Scientist: The target is the sulfurtransferase TusA from Rhodobacterales: MKDIVDARGLMCPLPVLKLGKVMRGVPVGTVVTLWADDPIAVIDIPHFCVEAGHRLVSQTDDGAHQIYVIERVTK

The starting nanobody, numbered sequentially along its chain, is: QLQLVESGGGLVQAGGSLRLSCTASGSVYVMGWFRQGPGKEREFVASIRWSSGRAAYVDSVKGRFTISRDNAKNTLYLQMNSLKSEDTAVYYCAAHPGANRRGGLHWGKGTRVTVSS

Computed backbone of the complex, before any changes:
């Protein structure tokens, strides 16, 4: 099963905190997929990725929820 | 409801500069700029935390673009320097007041930036 971090139903800052905990536990180079539906996450997740040194590979919305593909690239 | 009005778009030669503005009609918790190039999906450009002023930028604009705010005017700015043809897009302001999560993210109508070579 792919590494999916399901943060649907969580309001910010909780999706960022959940993502951050997962990213700290994976090796550099790991790609994770985050699901979220809080409208603030659309800004908050890219903002977090830049601050934490993670690469936001993609940010999409399929009508049901937001989908972020994120690579741990540092620390 | 929260309304966002962008301005400052236009036609500019490569290497030139533009300053985009976005004025919000009410309180904001977070604001940012997104852009959508021809035939592409909307992508994140930059964001700012309203209270702290902390900014983040997509790598492709780092060092060229500066996001800032004026609390007294309730206005978000994007200073775009060293513009490239790939920066051609409709630029959208986005914001959320922090409350009423069911209302969704608020978007402006966009301002067109065209960078000619």
């Amino acid at each position: 099963m792919k590494d999916i971090v399901d943060a649907r139903g969580l309001m910010c800052p909780l999706p960022v905190l959940k993502l951050g905990k997962v990213m700290r536990g994976v090796p550099v180079g790991t790609v994770v997929t985050l699901w979220a539906d809080d409208p603030i996450a659309v800004i908050d997740i890219p903002h977090f990725c830049v601050e934490a040194g993670h690469r936001l590979v993609s940010q999409t919305d399929d009508g049901a929820h937001q989908i972020y593909v994120i690579e741990r690239v540092t620390k | 409801q929260l309304q966002l009005v962008e301005s400052g778009g236009g036609l500019v030669q490569a290497g030139g500069s533009l300053r985009l503005s976005c004025t919000a009609s009410g309180s904001v918790y977070v604001m940012g700029w997104f852009r959508q190039g021809p035939g592409k999906e909307r992508e994140f450009v930059a964001s700012i935390r309203w209270s702290s002023g902390r900014a983040a930028y997509v790598d492709s604009v780092k060092g060229r673009f500066t996001i800032s705010r004026d609390n007294a005017k309730n206005t978000l700015y994007l200073q775009m320097n060293s513009l490239k043809s790939e920066d051609t897009a409709v630029y959208y302001c986005a914001a959320h007041p922090g409350a009423n999560r069911r209302g969704g993210l608020h978007w402006g109508k966009g301002t067109r930036v065209t960078v000619s070579s």

Colleague: All structures and binding effects here are computed, not measured.

Scientist: The first step is H96R, in the binder's CDR3 loop, where His96 rests against target Pro39 and Ile40. Is it harmful or helpful to the complex?

Colleague: Very helpful, by prediction, and it becomes the parent. Arg96 lies against target Ile40 and Ile43, and the pose shifts. Binder Glu41 meets target Asp62, while binder Arg42 and Phe44 form backbone hydrogen bonds with target Asp61 and Gln59, respectively. Binder Tyr29 leaves target Ile40, and binder Arg49 loses its salt bridge to target Asp44. The new backbone pairing may outweigh those losses.

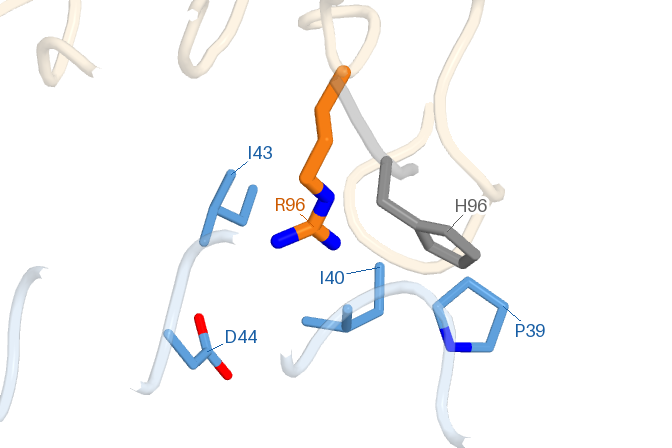
H96R, with the old side chain gray, the new one orange, and target Pro39, Ile40, Ile43 and Asp44 blue. The close-ups each come from a single predicted structure, whose polar contacts are dashed; some don't hold up in repeat predictions, and the text doesn't count them.

Scientist: Next door, binder Pro97 has no consistent contact with the target. How does P97S compare with the parent in affinity?

Colleague: The predictions match closely, so the parent stays. Ser97 makes no lasting contact either, which probably explains the indifference.

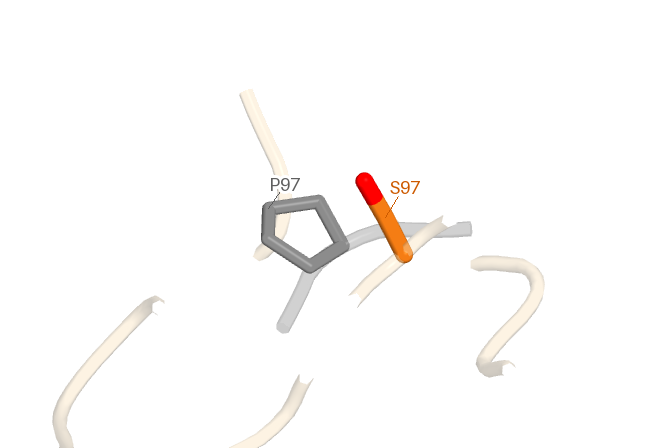
P97S, with no target residue near enough to draw.

Scientist: R96I replaces the arginine lying against target Ile40 and Ile43. Is that bad news for binding?

Colleague: Yes, predicted binding suffers, and Arg96 stays. Ile96 keeps only target Ile40. Binder Arg49 regains its salt bridge to target Asp44, but binder Arg42 loses its backbone bond to target Asp61. Arginine's length or charge may support the shifted pose better.

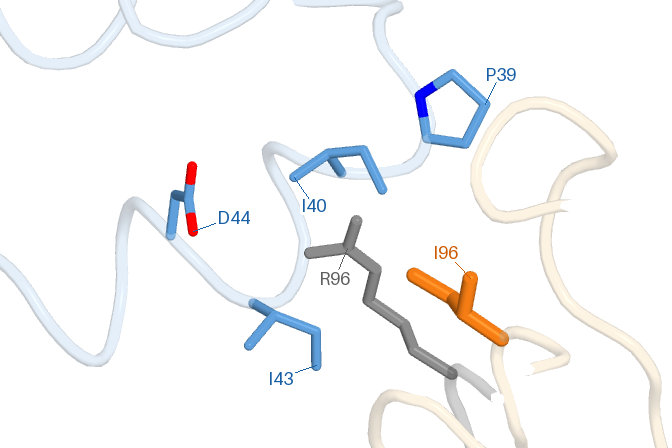
R96I beside target Pro39, Ile40, Ile43 and Asp44.

Scientist: Binder Ser47, at the edge of CDR2, hydrogen-bonds to target His47. Does S47N help or harm?

Colleague: It is predicted to do great harm and is dropped. The variant has no reliably placed complex, so I can only infer that asparagine's larger amide fits poorly where the hydroxyl meets the target helix.

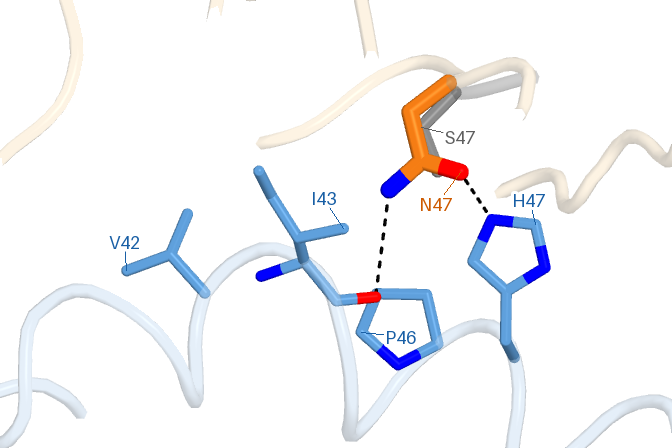
S47N beside target Val42, Ile43, Pro46 and His47.

Scientist: Binder Ala56 sits against Pro46 and His47 on that target helix. How does A56Y measure up to the parent?

Colleague: Its computed affinity falls far short, so alanine stays. No dependable binding arrangement emerges. An aromatic ring probably needs more room than the helix leaves.

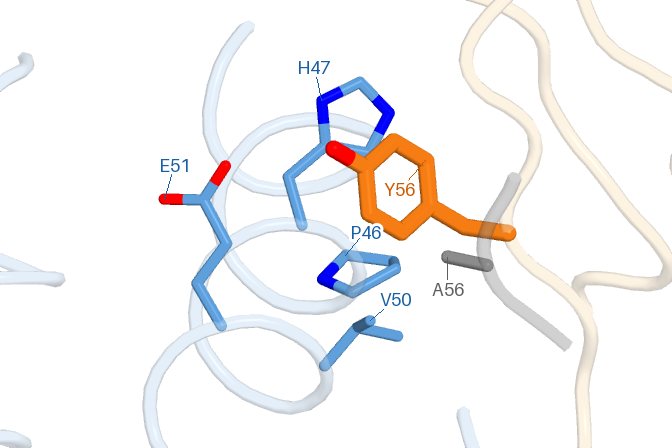
A56Y beside target Pro46, His47, Val50 and Glu51.

Scientist: Late in CDR3, binder Leu105 touches target Val42. Does L105T spell trouble?

Colleague: Yes, modelled binding drops sharply, and leucine is kept. Thr105 only grazes target Pro39. Being shorter and more polar, it likely covers this hydrophobic patch poorly.

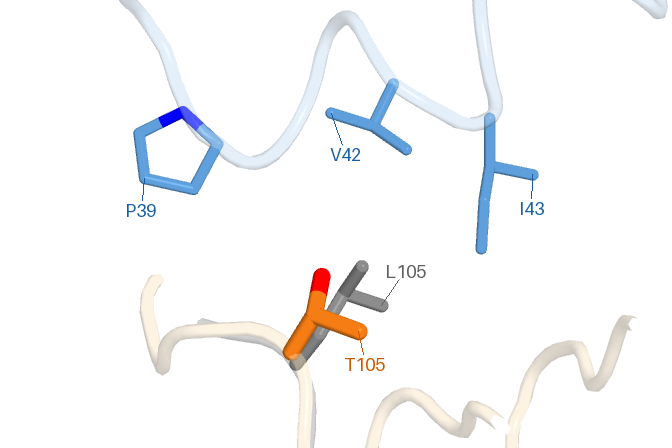
L105T beside target Pro39, Val42 and Ile43.

Scientist: A56I changes the alanine facing target Pro46 and His47. Harmful or helpful?

Colleague: Very harmful in the prediction, so the parent stands. The binder's placement is again uncertain. Isoleucine branches close to the backbone, and its hydrophobicity apparently cannot make up for its bulk.

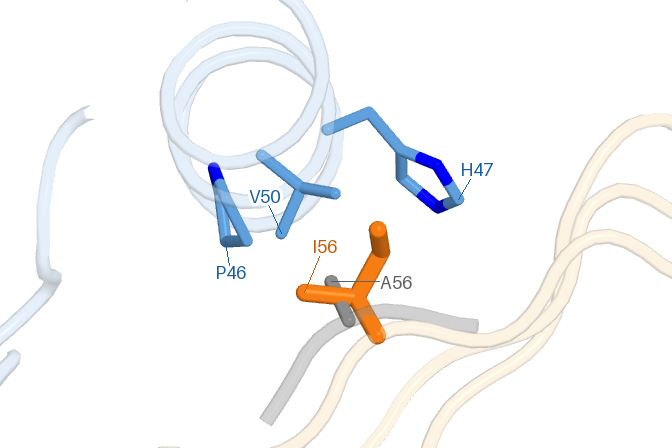
A56I beside target Pro46, His47 and Val50.

Scientist: Binder Arg101, in CDR3, just brushes target Ile40. Where does R101V stand against the parent?

Colleague: About level in predicted affinity, and it is not carried forward. Val101 makes only glancing contact with target Cys12 and Ile40, so neither side chain seems to contribute much.

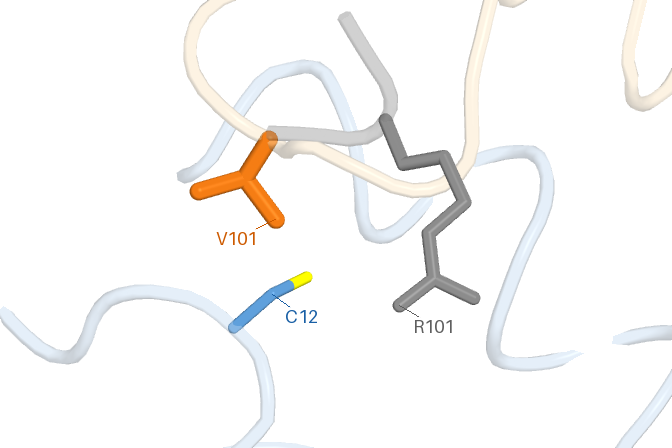
R101V near target Cys12, with the old binder laid onto the new pose.

Scientist: In CDR2, binder Arg49 leans on target His47. Is R49G bad news?

Colleague: Yes, computed binding suffers badly, and arginine stays. Gly49 scarcely reaches target His47. Removing the side chain probably costs both packing and a positive charge near the target's acidic residues, and glycine may also loosen the loop.

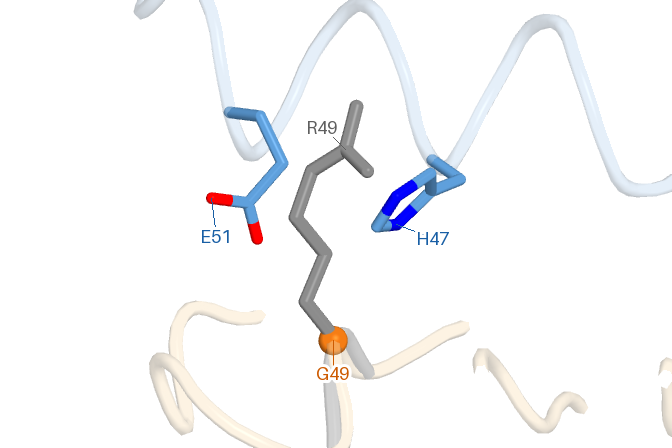
R49G near target His47 and Glu51, with the old binder laid onto the new pose.

Scientist: Nearby, binder Arg54 skims target His47, Val50 and Glu51. Does R54Q hurt or help the complex?

Colleague: It is predicted to help, and this variant becomes the parent. Gln54 hydrogen-bonds to target His47 and settles against target Val50. The shorter, neutral amide seems better matched to this stretch of helix than a loosely engaged arginine.

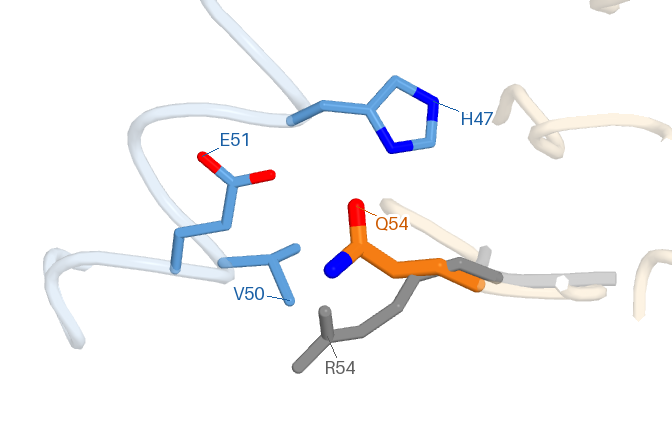
R54Q beside target His47, Val50 and Glu51.

Scientist: In this parent, binder Ala56 still contacts target Pro46 and His47. How does A56Y compare now?

Colleague: It falls far below the parent in predicted affinity and is set aside. Its position on the target remains unresolved, suggesting that the neighboring substitution opens no room for a ring.

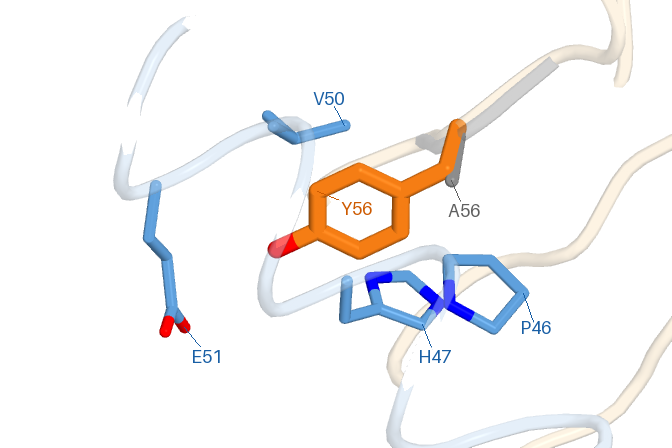
A56Y near target Pro46, His47, Val50 and Glu51, with the variant laid onto the earlier design's pose.

Scientist: Binder Arg96 now touches target Ile40 and forms a salt bridge with target Asp44. Is R96Y bad for binding?

Colleague: Yes, binding is expected to weaken, so Arg96 remains. Tyr96 hydrogen-bonds to the backbone of target Pro39 and Ile40 and lies against Ile40 and Ile43. Binder Arg49 and Arg101 pair with target Asp44, and Arg101 also meets target Ile40. However, binder Arg49, Gln54 and Val58 lose their contacts with target Glu51, Val50 and Ser58, respectively. With changes in both directions, the contacts give no clear explanation.

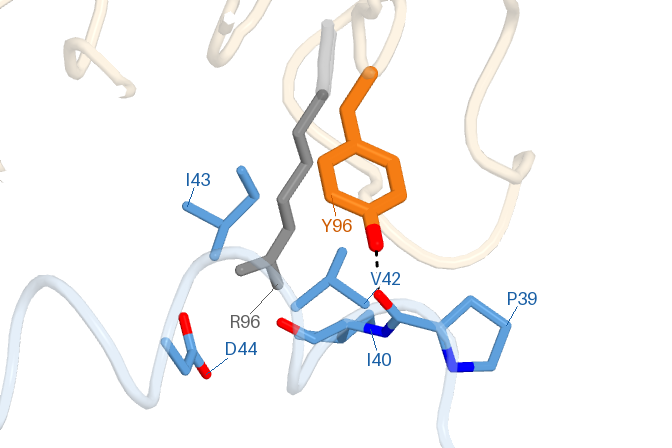
R96Y beside target Pro39, Ile40, Val42, Ile43 and Asp44.

Scientist: S47R replaces the binder serine that hydrogen-bonds to target His47. Helpful or harmful?

Colleague: Severely harmful, as computed, and serine is retained. No trustworthy pose results. Taken with asparagine, this suggests that the site needs a small side chain, the hydroxyl's bond, or both.

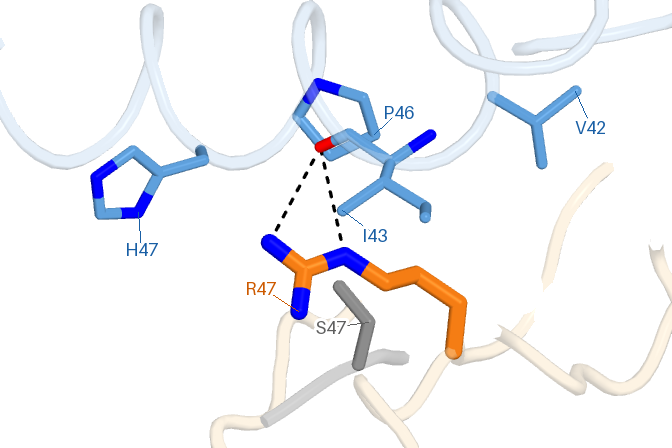
S47R beside target Val42, Ile43, Pro46 and His47.

Scientist: R96L swaps out the arginine engaging target Ile40 and Asp44. How does its affinity compare with the parent's?

Colleague: It is predicted to fall short and is not kept. Leu96 contacts target Ile43 and cannot form a salt bridge. Binder Arg102 gains target Ile40, but binder Glu41, Arg49 and Val58 lose target Asp61, Glu51 and Ser58, respectively. Hydrophobic contact alone seems a poor replacement for arginine's reach and charge.

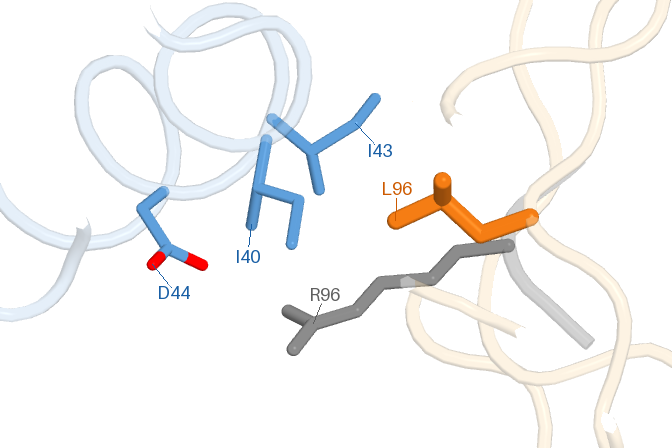
R96L beside target Ile40, Ile43 and Asp44.

Scientist: Binder Gly104, in CDR3, lightly touches target Ile40. Is G104D bad news?

Colleague: No, the prediction is neutral, and the parent is unchanged. Asp104 has the same faint contact with target Ile40, so the added carboxylate probably stays clear of the tightly packed region.

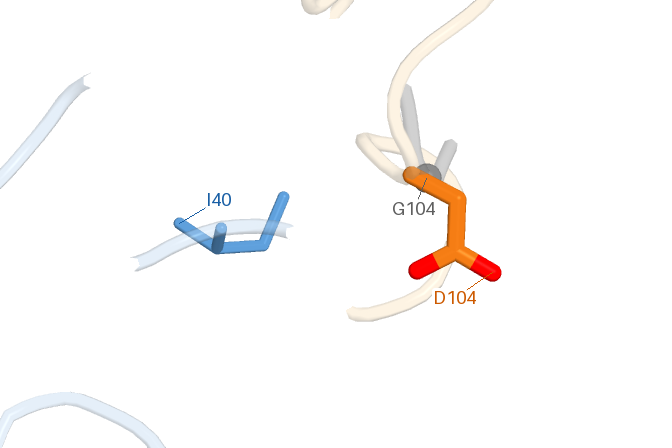
G104D beside target Ile40.

Scientist: With binder Gln54 in place, does A56I, opposite target Pro46 and His47, harm or help?

Colleague: It greatly harms modelled binding, so alanine stays. Ile56 contacts target Pro46, His47 and Val50, and binder Arg101 gains target Ile40. Those added contacts do not explain the drop, though crowding would fit both isoleucine and tyrosine here.

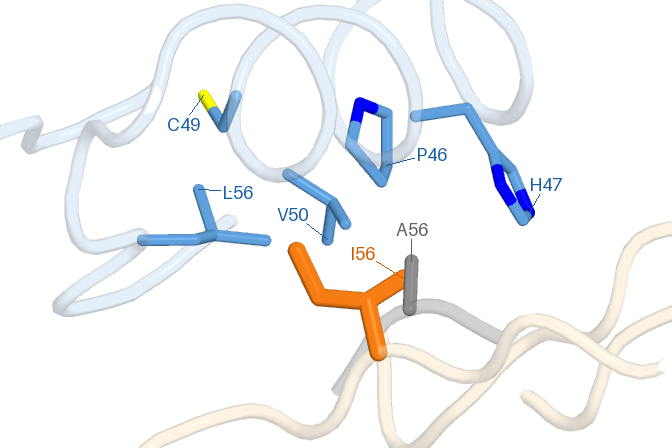
A56I beside target Pro46, His47, Cys49, Val50 and Leu56.

Scientist: In CDR1, binder Val30 rests on target Ile43. How does V30D compare with the parent?

Colleague: It outperforms the parent in predicted affinity and replaces it. Asp30 keeps the contact with target Ile43, although it sits near the like charge of target Asp44. Binder Ser47 gains target Ile43, and binder Arg49 switches its salt bridge from target Glu51 to Asp44. These adjustments may outweigh the repulsion, but the cause is uncertain.

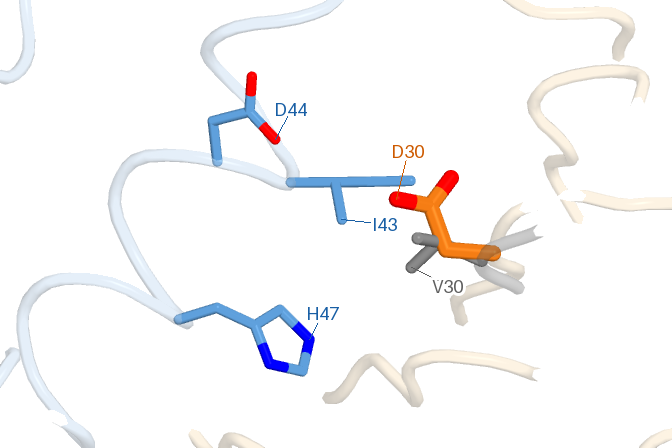
V30D beside target Ile43, Asp44 and His47.

Scientist: Which design comes out best overall?

Colleague: The one carrying V30D, R54Q and H96R, which is predicted to bind far better than the start: QLQLVESGGGLVQAGGSLRLSCTASGSVYDMGWFRQGPGKEREFVASIRWSSGQAAYVDSVKGRFTISRDNAKNTLYLQMNSLKSEDTAVYYCAARPGANRRGGLHWGKGTRVTVSS

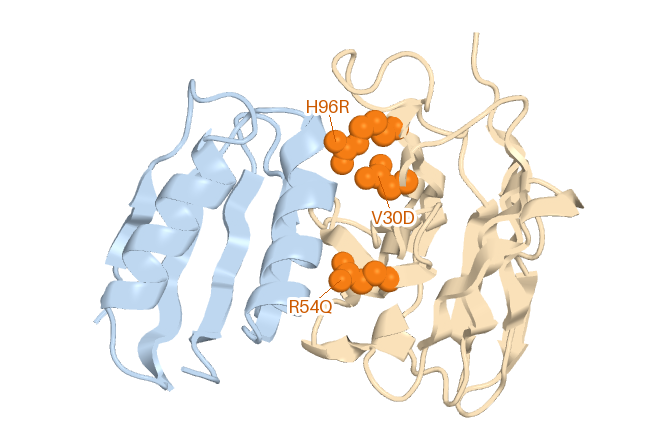
The final complex, with the target pale blue, the binder pale orange, and the side chains changed by V30D, R54Q and H96R as orange spheres.

Scientist: So what does this target want from a binder?

Colleague: The predictions favor a close fit along the target's helical stretch from Pro39 to Glu51. Binder Phe34, Leu105 and Phe44 give hydrophobic cover to target Val42, Ile43 and Pro46, respectively. Binder Arg49 and Arg96 supply long, positive side chains for target Asp44, while binder Ser47 and Gln54 offer neutral hydrogen-bond partners to target His47. Aspartate is favored over valine at binder position 30.

Beside the helix, binder Arg42, Phe44 and Asp59 pair their backbones with the target strand, and Asp59 forms a salt bridge with target Arg55, though no substitution tests those positions directly.

In the binder, the predictions argue against enlarging Ser47 or Ala56, stripping the side chain from Arg49, making Leu105 smaller and polar, or trading Arg96 for a hydrophobic or aromatic residue. Positions 97, 101 and 104 appear tolerant of the substitutions tried.